# A minibinder against a bacterial DUF3168 protein

A tryptophan lies on one strand of this bacterial DUF3168 domain-containing protein, its broad ring offering a surface among tyrosines, aspartates and a proline-bearing loop. Here an 88-residue minibinder is edited against that site. Nothing is tested in the lab: all structures and binding effects are computed.

Target sequence: MIGKVIYGRLSAEPTVIAIVGQKIYPDLTPQDVQYPFCVYTIVNSLPVDYKDGQSNLEEVQFQIDCYTQNYDTTQELANNIRNSLDRFVGSVNGVEVQTIKYMSSDSQVYNPTLNVYWMSIDFMARMKR

Starting binder: NNRWRRGKMKIEVTLSSGEKEEFEITYKQRGEKLPYFMGKNYPKSEEAAYLFILELAKQFGINLSDISEEDLKKEAKKILENVKKAKQ

Modelled complex:
């Protein structure tokens, strides 16, 4: 459900696609994918109960991982993803989003063997089923 | 329950001079092609990079017996070169 929102928003955002194109993958990358790319992962999903016991809302935690071969590009990509998703309200691919909130980012880290930077961004979404 | 969080560990190497260098290693806890990442502390010399490779292999249970010392030194040089370029 939220994956359709994540992909739909990011693949339509000019500032994101200028860096990664359509390389925005759920969970794991395909084999032999070249940098740069993004991966998104659903961390947790919990229903939101109403007073009367009926719920059509879910709170979903998700993470987006950015991988590029340039420090500044990785920061830019993470910022562009944050700006695209933070405080979003609307319907994407048939999924109604009440809000998406930026929660935190991890410090950018580097693999000197592969010459790649990695930065993670955490979000919380509230959405209708 | 944080099943998708980053794993972290510290690696320390002691140079022939007695000087110590400490690195924080970040990795994904679920299987990943990219086995390790470093924060802002990087090896500052070929010796430090070489010792880092040895300690990293020890921590992750990687068998280095099939790799010559010359090839390990070459890898250490590559790491140092990449680190120097990355800081620009």
């Amino acid at each position: 459900m939220i994956g359709k929102v994540i992909y739909g928003r990011l693949s339509a955002e000019p500032t994101v696609i200028a860096i990664v194109g359509q390389k925005i993958y759920p969970d794991l990358t395909p084999q032999d994918v070249q940098y740069p790319f993004c991966v998104y992962t659903i961390v947790n999903s919990l229903p939101v109960d109403y007073k009367d016991g009926q719920s059509n809302l879910e709170e979903v935690q998700f993470q987006i991982d950015c991988y590029t071969q340039n420090y500044d590009t990785t920061q830019e990509l993470a910022n562009n993803i944050r700006n695209s998703l933070d405080r979003f309200v609307g319907s994407v691919n048939g999924v109604e989003v009440q809000t998406i909130k930026y929660m935190s980012s991890d410090s950018q880290v580097y693999n000197p063997t592969l010459n790649v930077y990695w930065m993670s961004i955490d979000f919380m979404a509230r959405m209708k089923r | 329950n944080n099943r998708w969080r980053r794993g972290k560990m510290k690696i320390e190497v002691t140079l022939s001079s007695g000087e110590k260098e400490e690195f924080e290693i970040t990795y994904k806890q679920r299987g990943e092609k990219l086995p390790y990442f470093m924060g802002k502390n990087y090896p500052k010399s070929e010796e430090a990079a070489y010792l880092f490779i040895l300690e990293l292999a020890k921590q992750f249970g990687i068998n280095l017996s099939d790799i010559s010392e010359e090839d390990l030194k070459k890898e250490a040089k590559k790491i140092l070169e990449n680190v120097k370029k990355a800081k620009q």

Every swap is made in the binder, on the best design so far.

## The binder's tail and central loop

The binder bearing Ala86Ser is predicted to engage the target less tightly than the starting design. Near the binder's end, Ala86 rests against target Tyr110 and hydrogen-bonds through its backbone to Tyr117. Serine yields no reliable pose, perhaps because a hydroxyl suits that aromatic surface less than a methyl does.

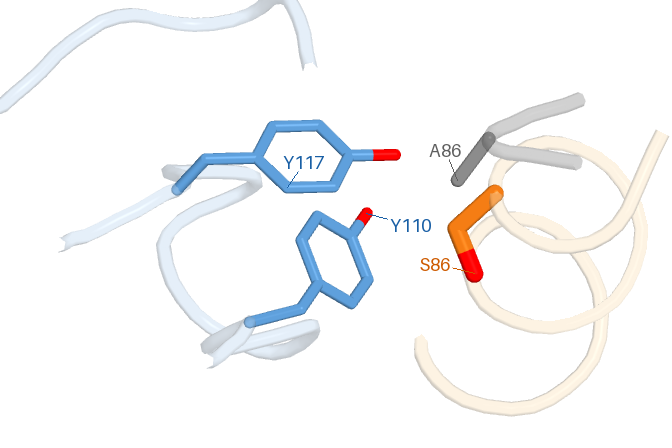
Ala86Ser beside target Tyr110 and Tyr117, with the old side chain gray, the new one orange and target residues blue. Here and below, any dashes link polar atoms that lie close in one sampled model; some don't hold up in repeat predictions, and the text doesn't count them.

According to the prediction, Gly31Trp makes the binder about equally good at holding the target. The loop glycine has no steady partner, while tryptophan reaches target Tyr67. Binder Lys28 also trades its hydrogen bond from Tyr67 to target Gln63. The added contact brings no clear gain, so glycine stays.

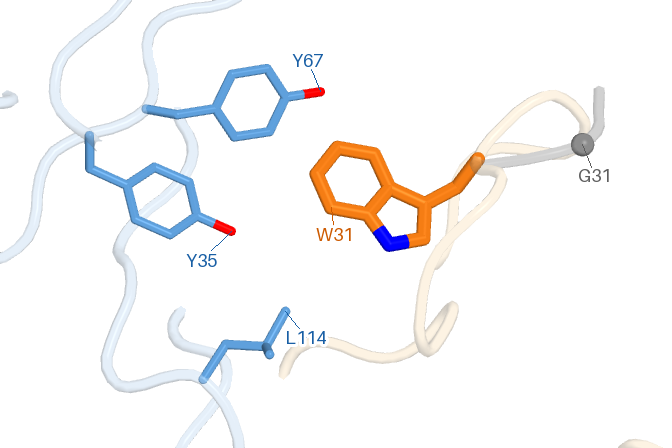
Gly31Trp with target Tyr35, Tyr67 and Leu114.

Once Leu34Phe is introduced, predicted binding weakens. This loop leucine has no lasting target contact, and the variant cannot be placed with confidence, so contacts do not explain the loss.

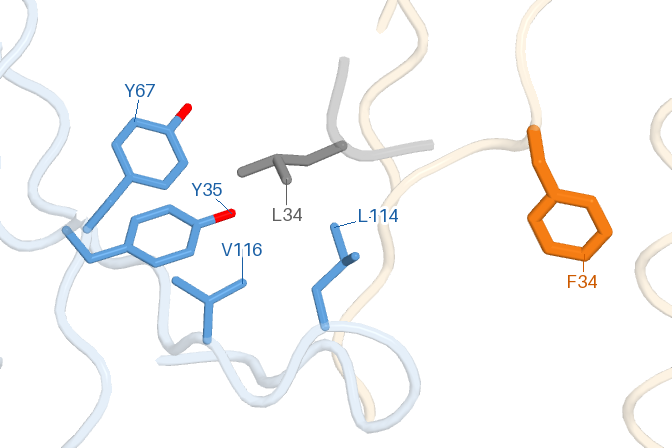
Leu34Phe laid onto the earlier pose, near target Tyr35, Tyr67, Leu114 and Val116.

The Pro35Arg variant is modelled as a worse binder than the best design so far. Proline only grazes target Asn111, yet arginine leaves the pose uncertain. Proline's ring restricts the backbone, which may help shape this loop.

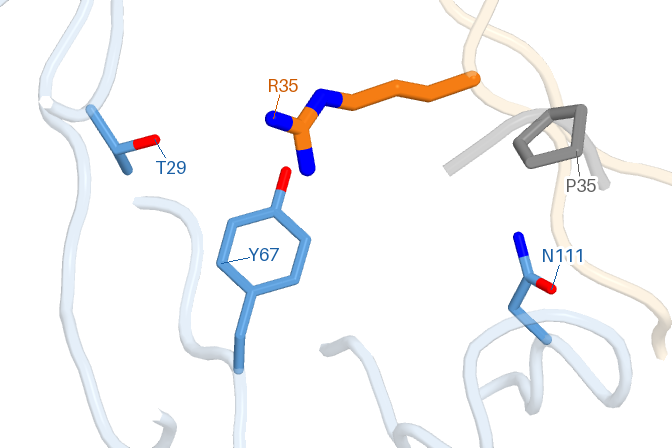
Pro35Arg with target Thr29, Tyr67 and Asn111.

## Around target Trp118

The Tyr27Asn swap decreases predicted affinity. Tyr27, on the binder's second strand, just brushes target Trp118, and asparagine gives no dependable pose. So light a contact explains little; the ring may support the binder's own fold.

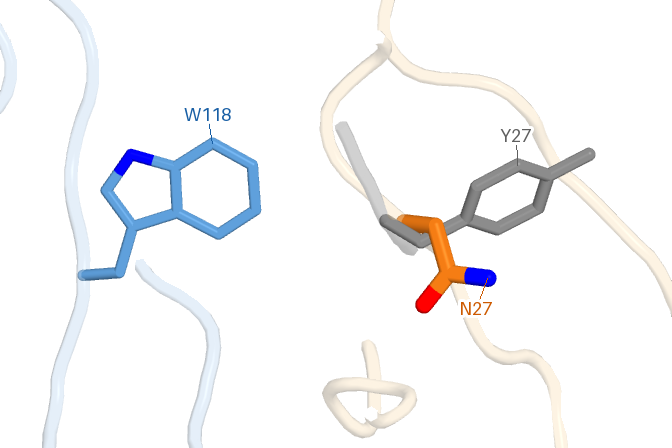
Tyr27Asn beside target Trp118.

Phe37Leu produces weaker binding in the model. The binder's loop residue Phe37 lies against target Tyr67, Val109, Tyr110, Asn111, Val116 and Trp118. Leucine is also hydrophobic, but branched rather than flat, and no convincing complex emerges. Its shape may fit this spot poorly.

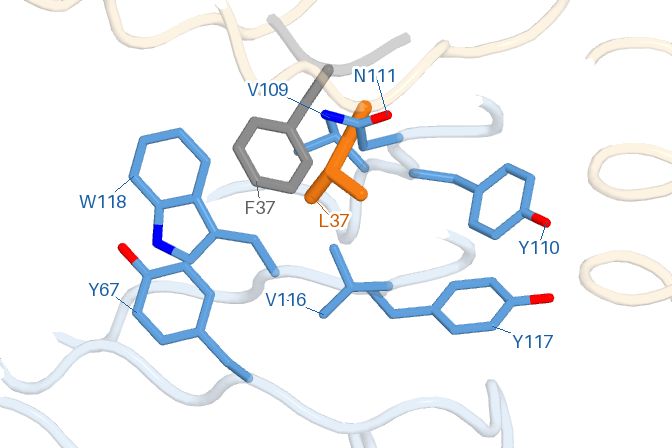
Leu replacing Phe37, laid onto the earlier pose among target Tyr67, Val109, Asn111 and Trp118.

The binder bearing Arg6Thr is expected to engage the target far less tightly. From its loop, Arg6 lies against target Trp118 and Asp106, forms a salt bridge with that aspartate, and hydrogen-bonds to Ser120 and the Ser107 backbone. Threonine has neither the reach nor the charge, which probably explains why no firm pose is found.

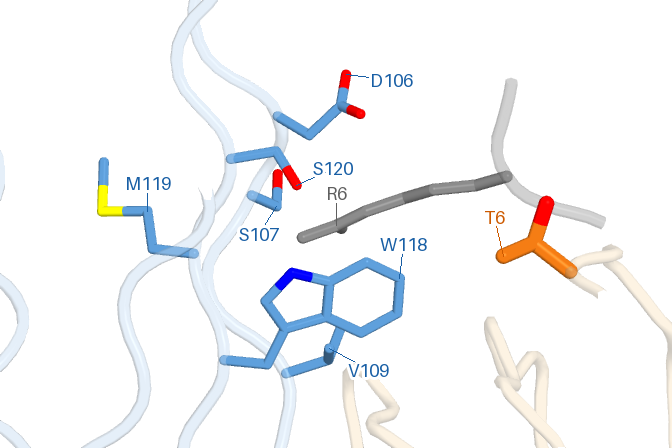
Arg6Thr laid onto the earlier pose, with target Asp106, Ser107, Trp118 and Ser120.

## The target's Pro112 loop and the binder residues nearby

By the prediction, Val83Asn makes the binder much worse at holding the target. Val83, on the second helix, meets target Pro112. With asparagine the placement is unreliable, plausibly because a polar amide is a poor partner for proline's nonpolar ring.

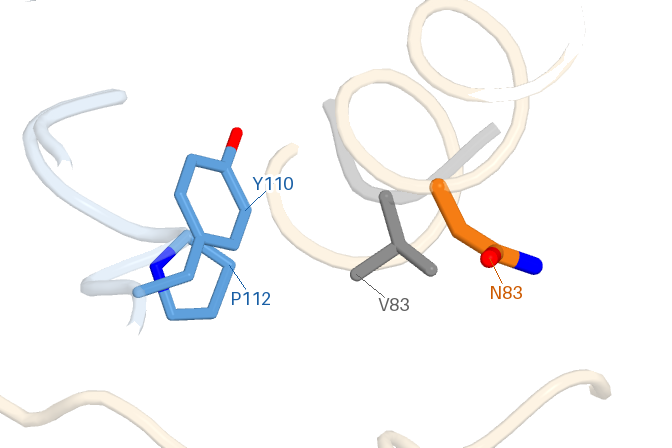
Val83Asn laid onto the earlier pose, by target Tyr110 and Pro112.

With Pro35Tyr introduced, the design becomes a weaker binder in the model. Proline's faint touch on target Asn111 again gives way to an uncertain pose. Arginine and tyrosine differ greatly but fare alike, suggesting that the loss of proline's constraint matters.

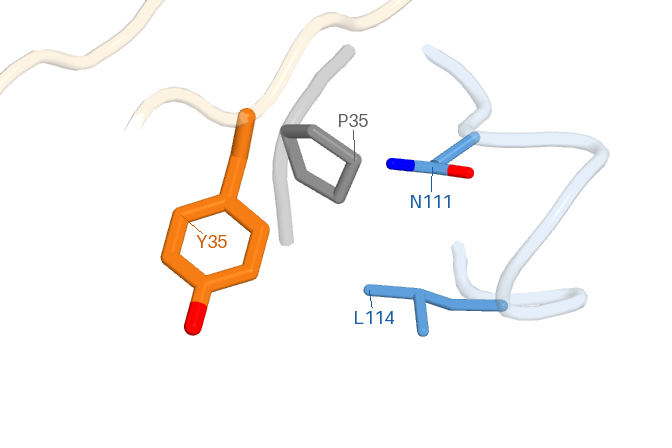
Pro35Tyr with target Asn111 and Leu114.

The Asn82Thr variant is predicted to be a far worse binder than the best design so far. On the second helix, Asn82 hydrogen-bonds to the backbone of target Pro112, and through its own backbone to Tyr110. Threonine gives no trustworthy pose; it may fall short of the Pro112 backbone, and its branching is less comfortable in a helix.

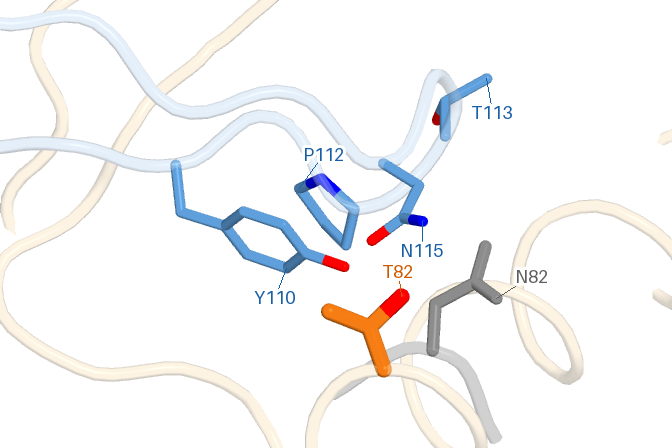
Asn82Thr laid onto the earlier pose, near target Tyr110, Pro112, Thr113 and Asn115.

## The edges of the interface

Lys33Glu lowers computed affinity. The loop lysine has no persistent partner, and the variant's pose is unresolved. Contacts offer no explanation, though a new negative charge near target Asp32 could be unwelcome.

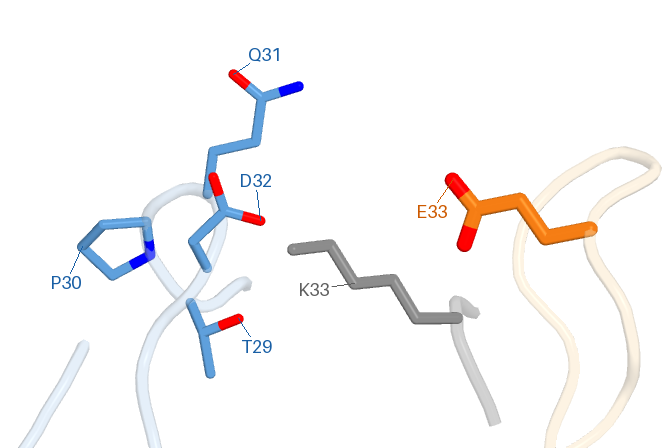
Lys33Glu laid onto the earlier pose, near target Thr29, Pro30, Gln31 and Asp32.

Lys78Asp produces essentially unaltered binding in the prediction. The helix lysine skims target Thr113, while aspartate makes no steady contact. Elsewhere, binder Trp4 gains a backbone hydrogen bond to target Gln63 and contact with Asp122. The position seems tolerant of reversed charge, and the swap is not kept.

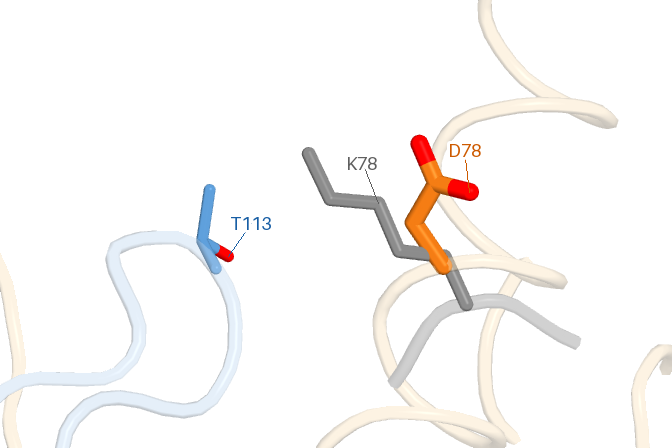
Lys78Asp beside target Thr113.

## Across the target's strands

The binder bearing Arg6Asn is modelled as engaging the target far less tightly. Asparagine can make hydrogen bonds, but it is short and neutral, unable to reproduce arginine's salt bridge to target Asp106. As with threonine, no credible pose results.

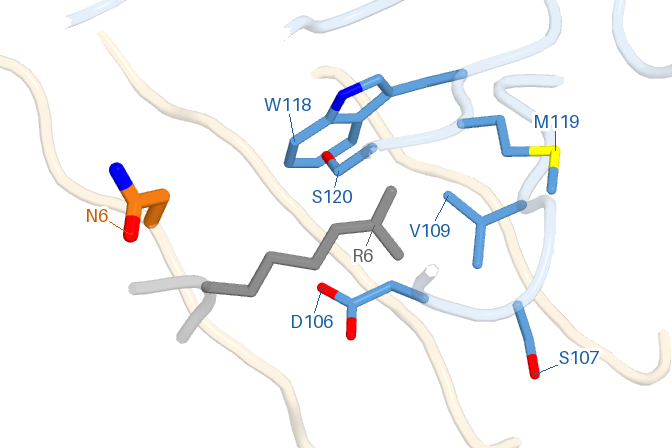
Arg6Asn laid onto the earlier pose, with target Asp106, Ser107, Trp118 and Ser120.

According to the prediction, Phe37Gly makes the binder far better at holding the target, and this becomes the best design so far. The ring's broad contacts shrink to light touches on target Val109, Tyr110, Asn111 and Trp118. Meanwhile binder Arg6 gains contact with target Ser120 and a salt bridge to Asp122, and binder Tyr36 adds a hydrogen bond to Asn111.

Since leucine fares worse and glycine better, smaller is not steadily better here. Removing the side chain altogether may let the loop settle, or allow a backbone shape that neither larger residue adopts easily.

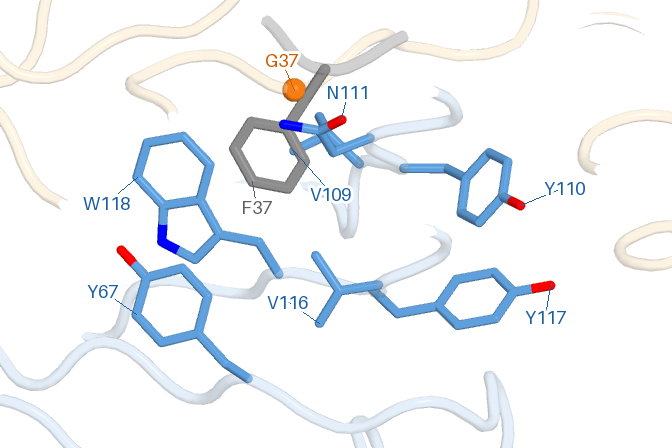
Phe37Gly among target Tyr67, Val109, Tyr110, Asn111 and Trp118.

Once Thr26Phe is added to the Gly37 design, predicted binding tightens, and the swap is carried forward. On the second strand, threonine meets target Val109 and Trp118; phenylalanine keeps only Val109 as the pose shifts. Binder Arg6 regains its hydrogen bond to the target's Ser107 backbone and leaves Ser120 and Asp122. A nonpolar ring should suit valine, though the repositioning may contribute too.

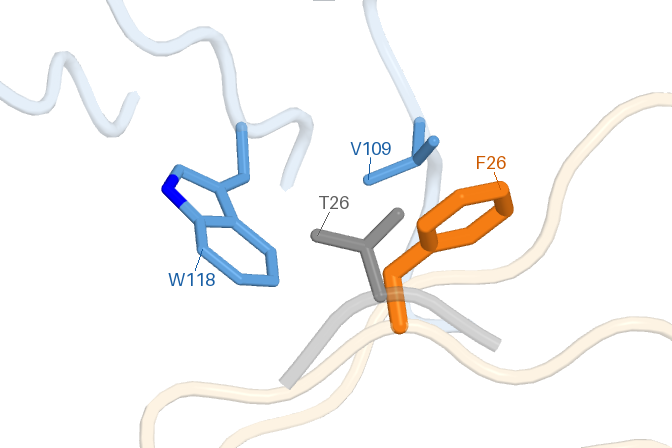
Thr26Phe with target Val109 and Trp118.

The Tyr36Phe variant is expected to be a far worse binder than the best design so far. Binder Tyr36 lies along target Asn111, Pro112 and Thr113, with a backbone hydrogen bond to Asn111 and a side-chain one to Thr113. Phenylalanine lacks only the hydroxyl, yet the pose becomes doubtful, pointing to the Thr113 bond as an anchor.

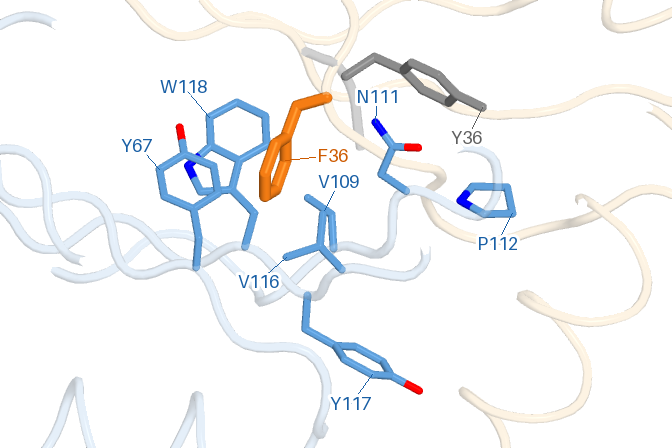
Tyr36Phe laid onto the earlier pose, near target Val109, Asn111, Pro112 and Trp118.

The Trp4Asn swap increases predicted affinity and joins the best design so far. By now, the binder's loop residue Trp4 lies against target Gln61, Met103, Asp122 and Phe123, hydrogen-bonding to Gln61 and, by its backbone, to Gln63. Asparagine simply rests on target Val43. Elsewhere, binder Leu34 gains target Val39, and binder Pro35 gains target Tyr35 and Tyr67. Shedding the bulky ring may let the central loop seat better.

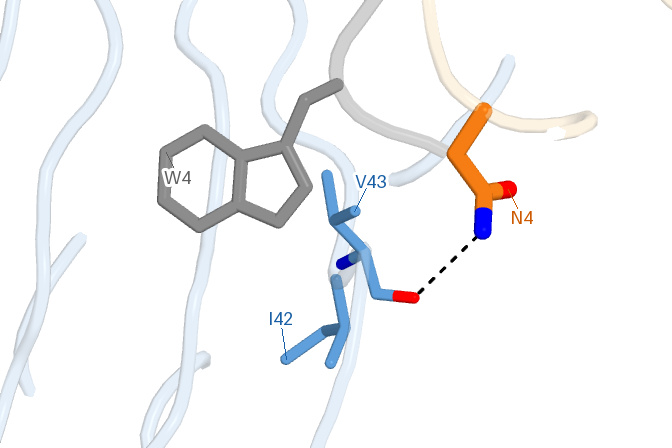
Trp4Asn near target Ile42 and Val43, with the old binder laid onto the new pose.

Arg6Glu produces much weaker binding in the model. Arginine's links to target Asp106, Ser107 and Trp118 vanish, and glutamate only grazes Gln63. The pose shifts, pulling binder Leu34 off target Val39 and Tyr67, and binder Pro35 off target Tyr35. Like threonine and asparagine, glutamate lacks the positive charge, and it probably repels Asp106 as well.

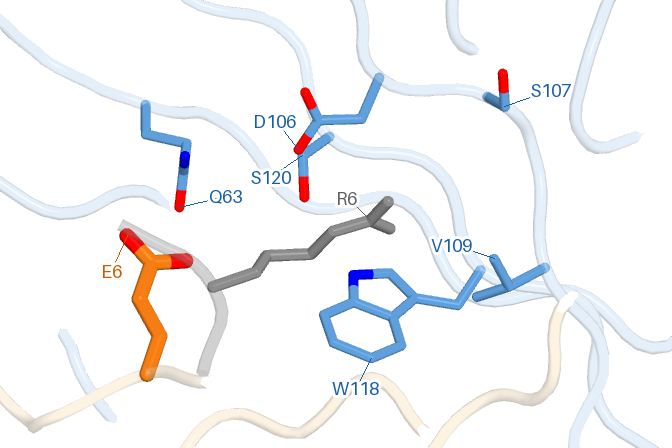
Arg6Glu with target Gln63, Asp106, Ser107 and Trp118.

The binder bearing Glu32Leu is predicted to engage the target far less tightly than the best design so far. The loop glutamate touches target Leu28, whereas leucine meets target Phe37 and Tyr67 in a shifted pose. Binder Lys28 and Tyr36 gain hydrogen bonds to target Ser120 and Asn111, respectively. However, binder Leu34 loses target Val39, and binder Pro35 loses target Tyr35 and Tyr67. The new hydrophobic contact appears to unseat its neighbors.

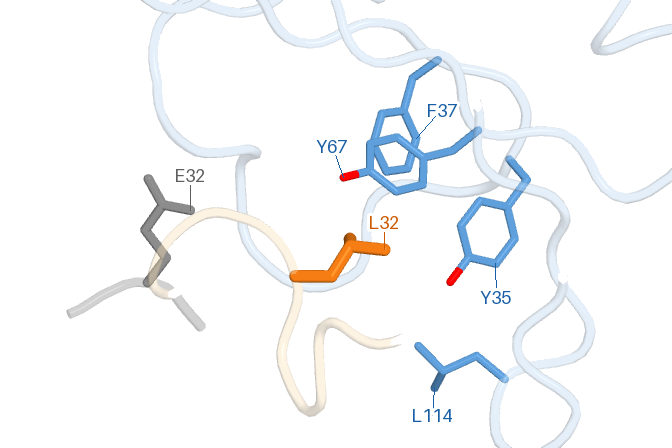
Glu32Leu near target Tyr35, Phe37, Tyr67 and Leu114, with the old binder laid onto the new pose.

## The whole interface

The best design overall combines Phe37Gly, Thr26Phe and Trp4Asn. It is predicted to bind far better than the start, with a confidently modelled interface.

Final binder: NNRNRRGKMKIEVTLSSGEKEEFEIFYKQRGEKLPYGMGKNYPKSEEAAYLFILELAKQFGINLSDISEEDLKKEAKKILENVKKAKQ

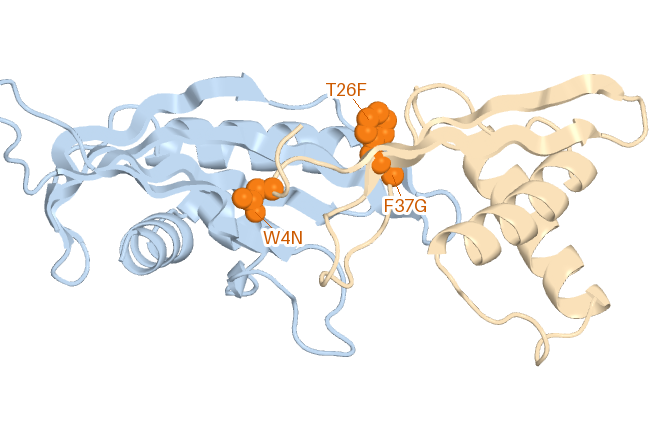
The final complex, with the target pale blue, the binder pale orange and changed side chains as orange spheres.

## What this target wants

The predictions favor a long, positive side chain at binder position 6, where arginine spans target Asp106, Ser107 and Trp118. Around target Pro112, they favor nonpolar Val83, the amide of Asn82 and the hydroxyl-bearing Tyr36, which reaches Thr113. Binder Met38 adds backbone pairing with target Tyr110, while Lys28 and Lys87 form salt bridges to target Asp65 and Asp72, though these binder positions go untested.

In the binder's central loop, the predictions favor glycine at 37 while keeping Glu32, Lys33, Leu34 and Pro35. They also prefer phenylalanine at 26 against target Val109, asparagine over tryptophan at 4, tyrosine at 27 and alanine at 86.

They argue against short or acidic residues at 6, polar replacements at 83 and 86, and leucine at 32 or 37. Above all, avoid judging a side chain by how much it touches: here, predicted binding improves when bulky, well-connected residues give way to smaller ones at positions 4 and 37.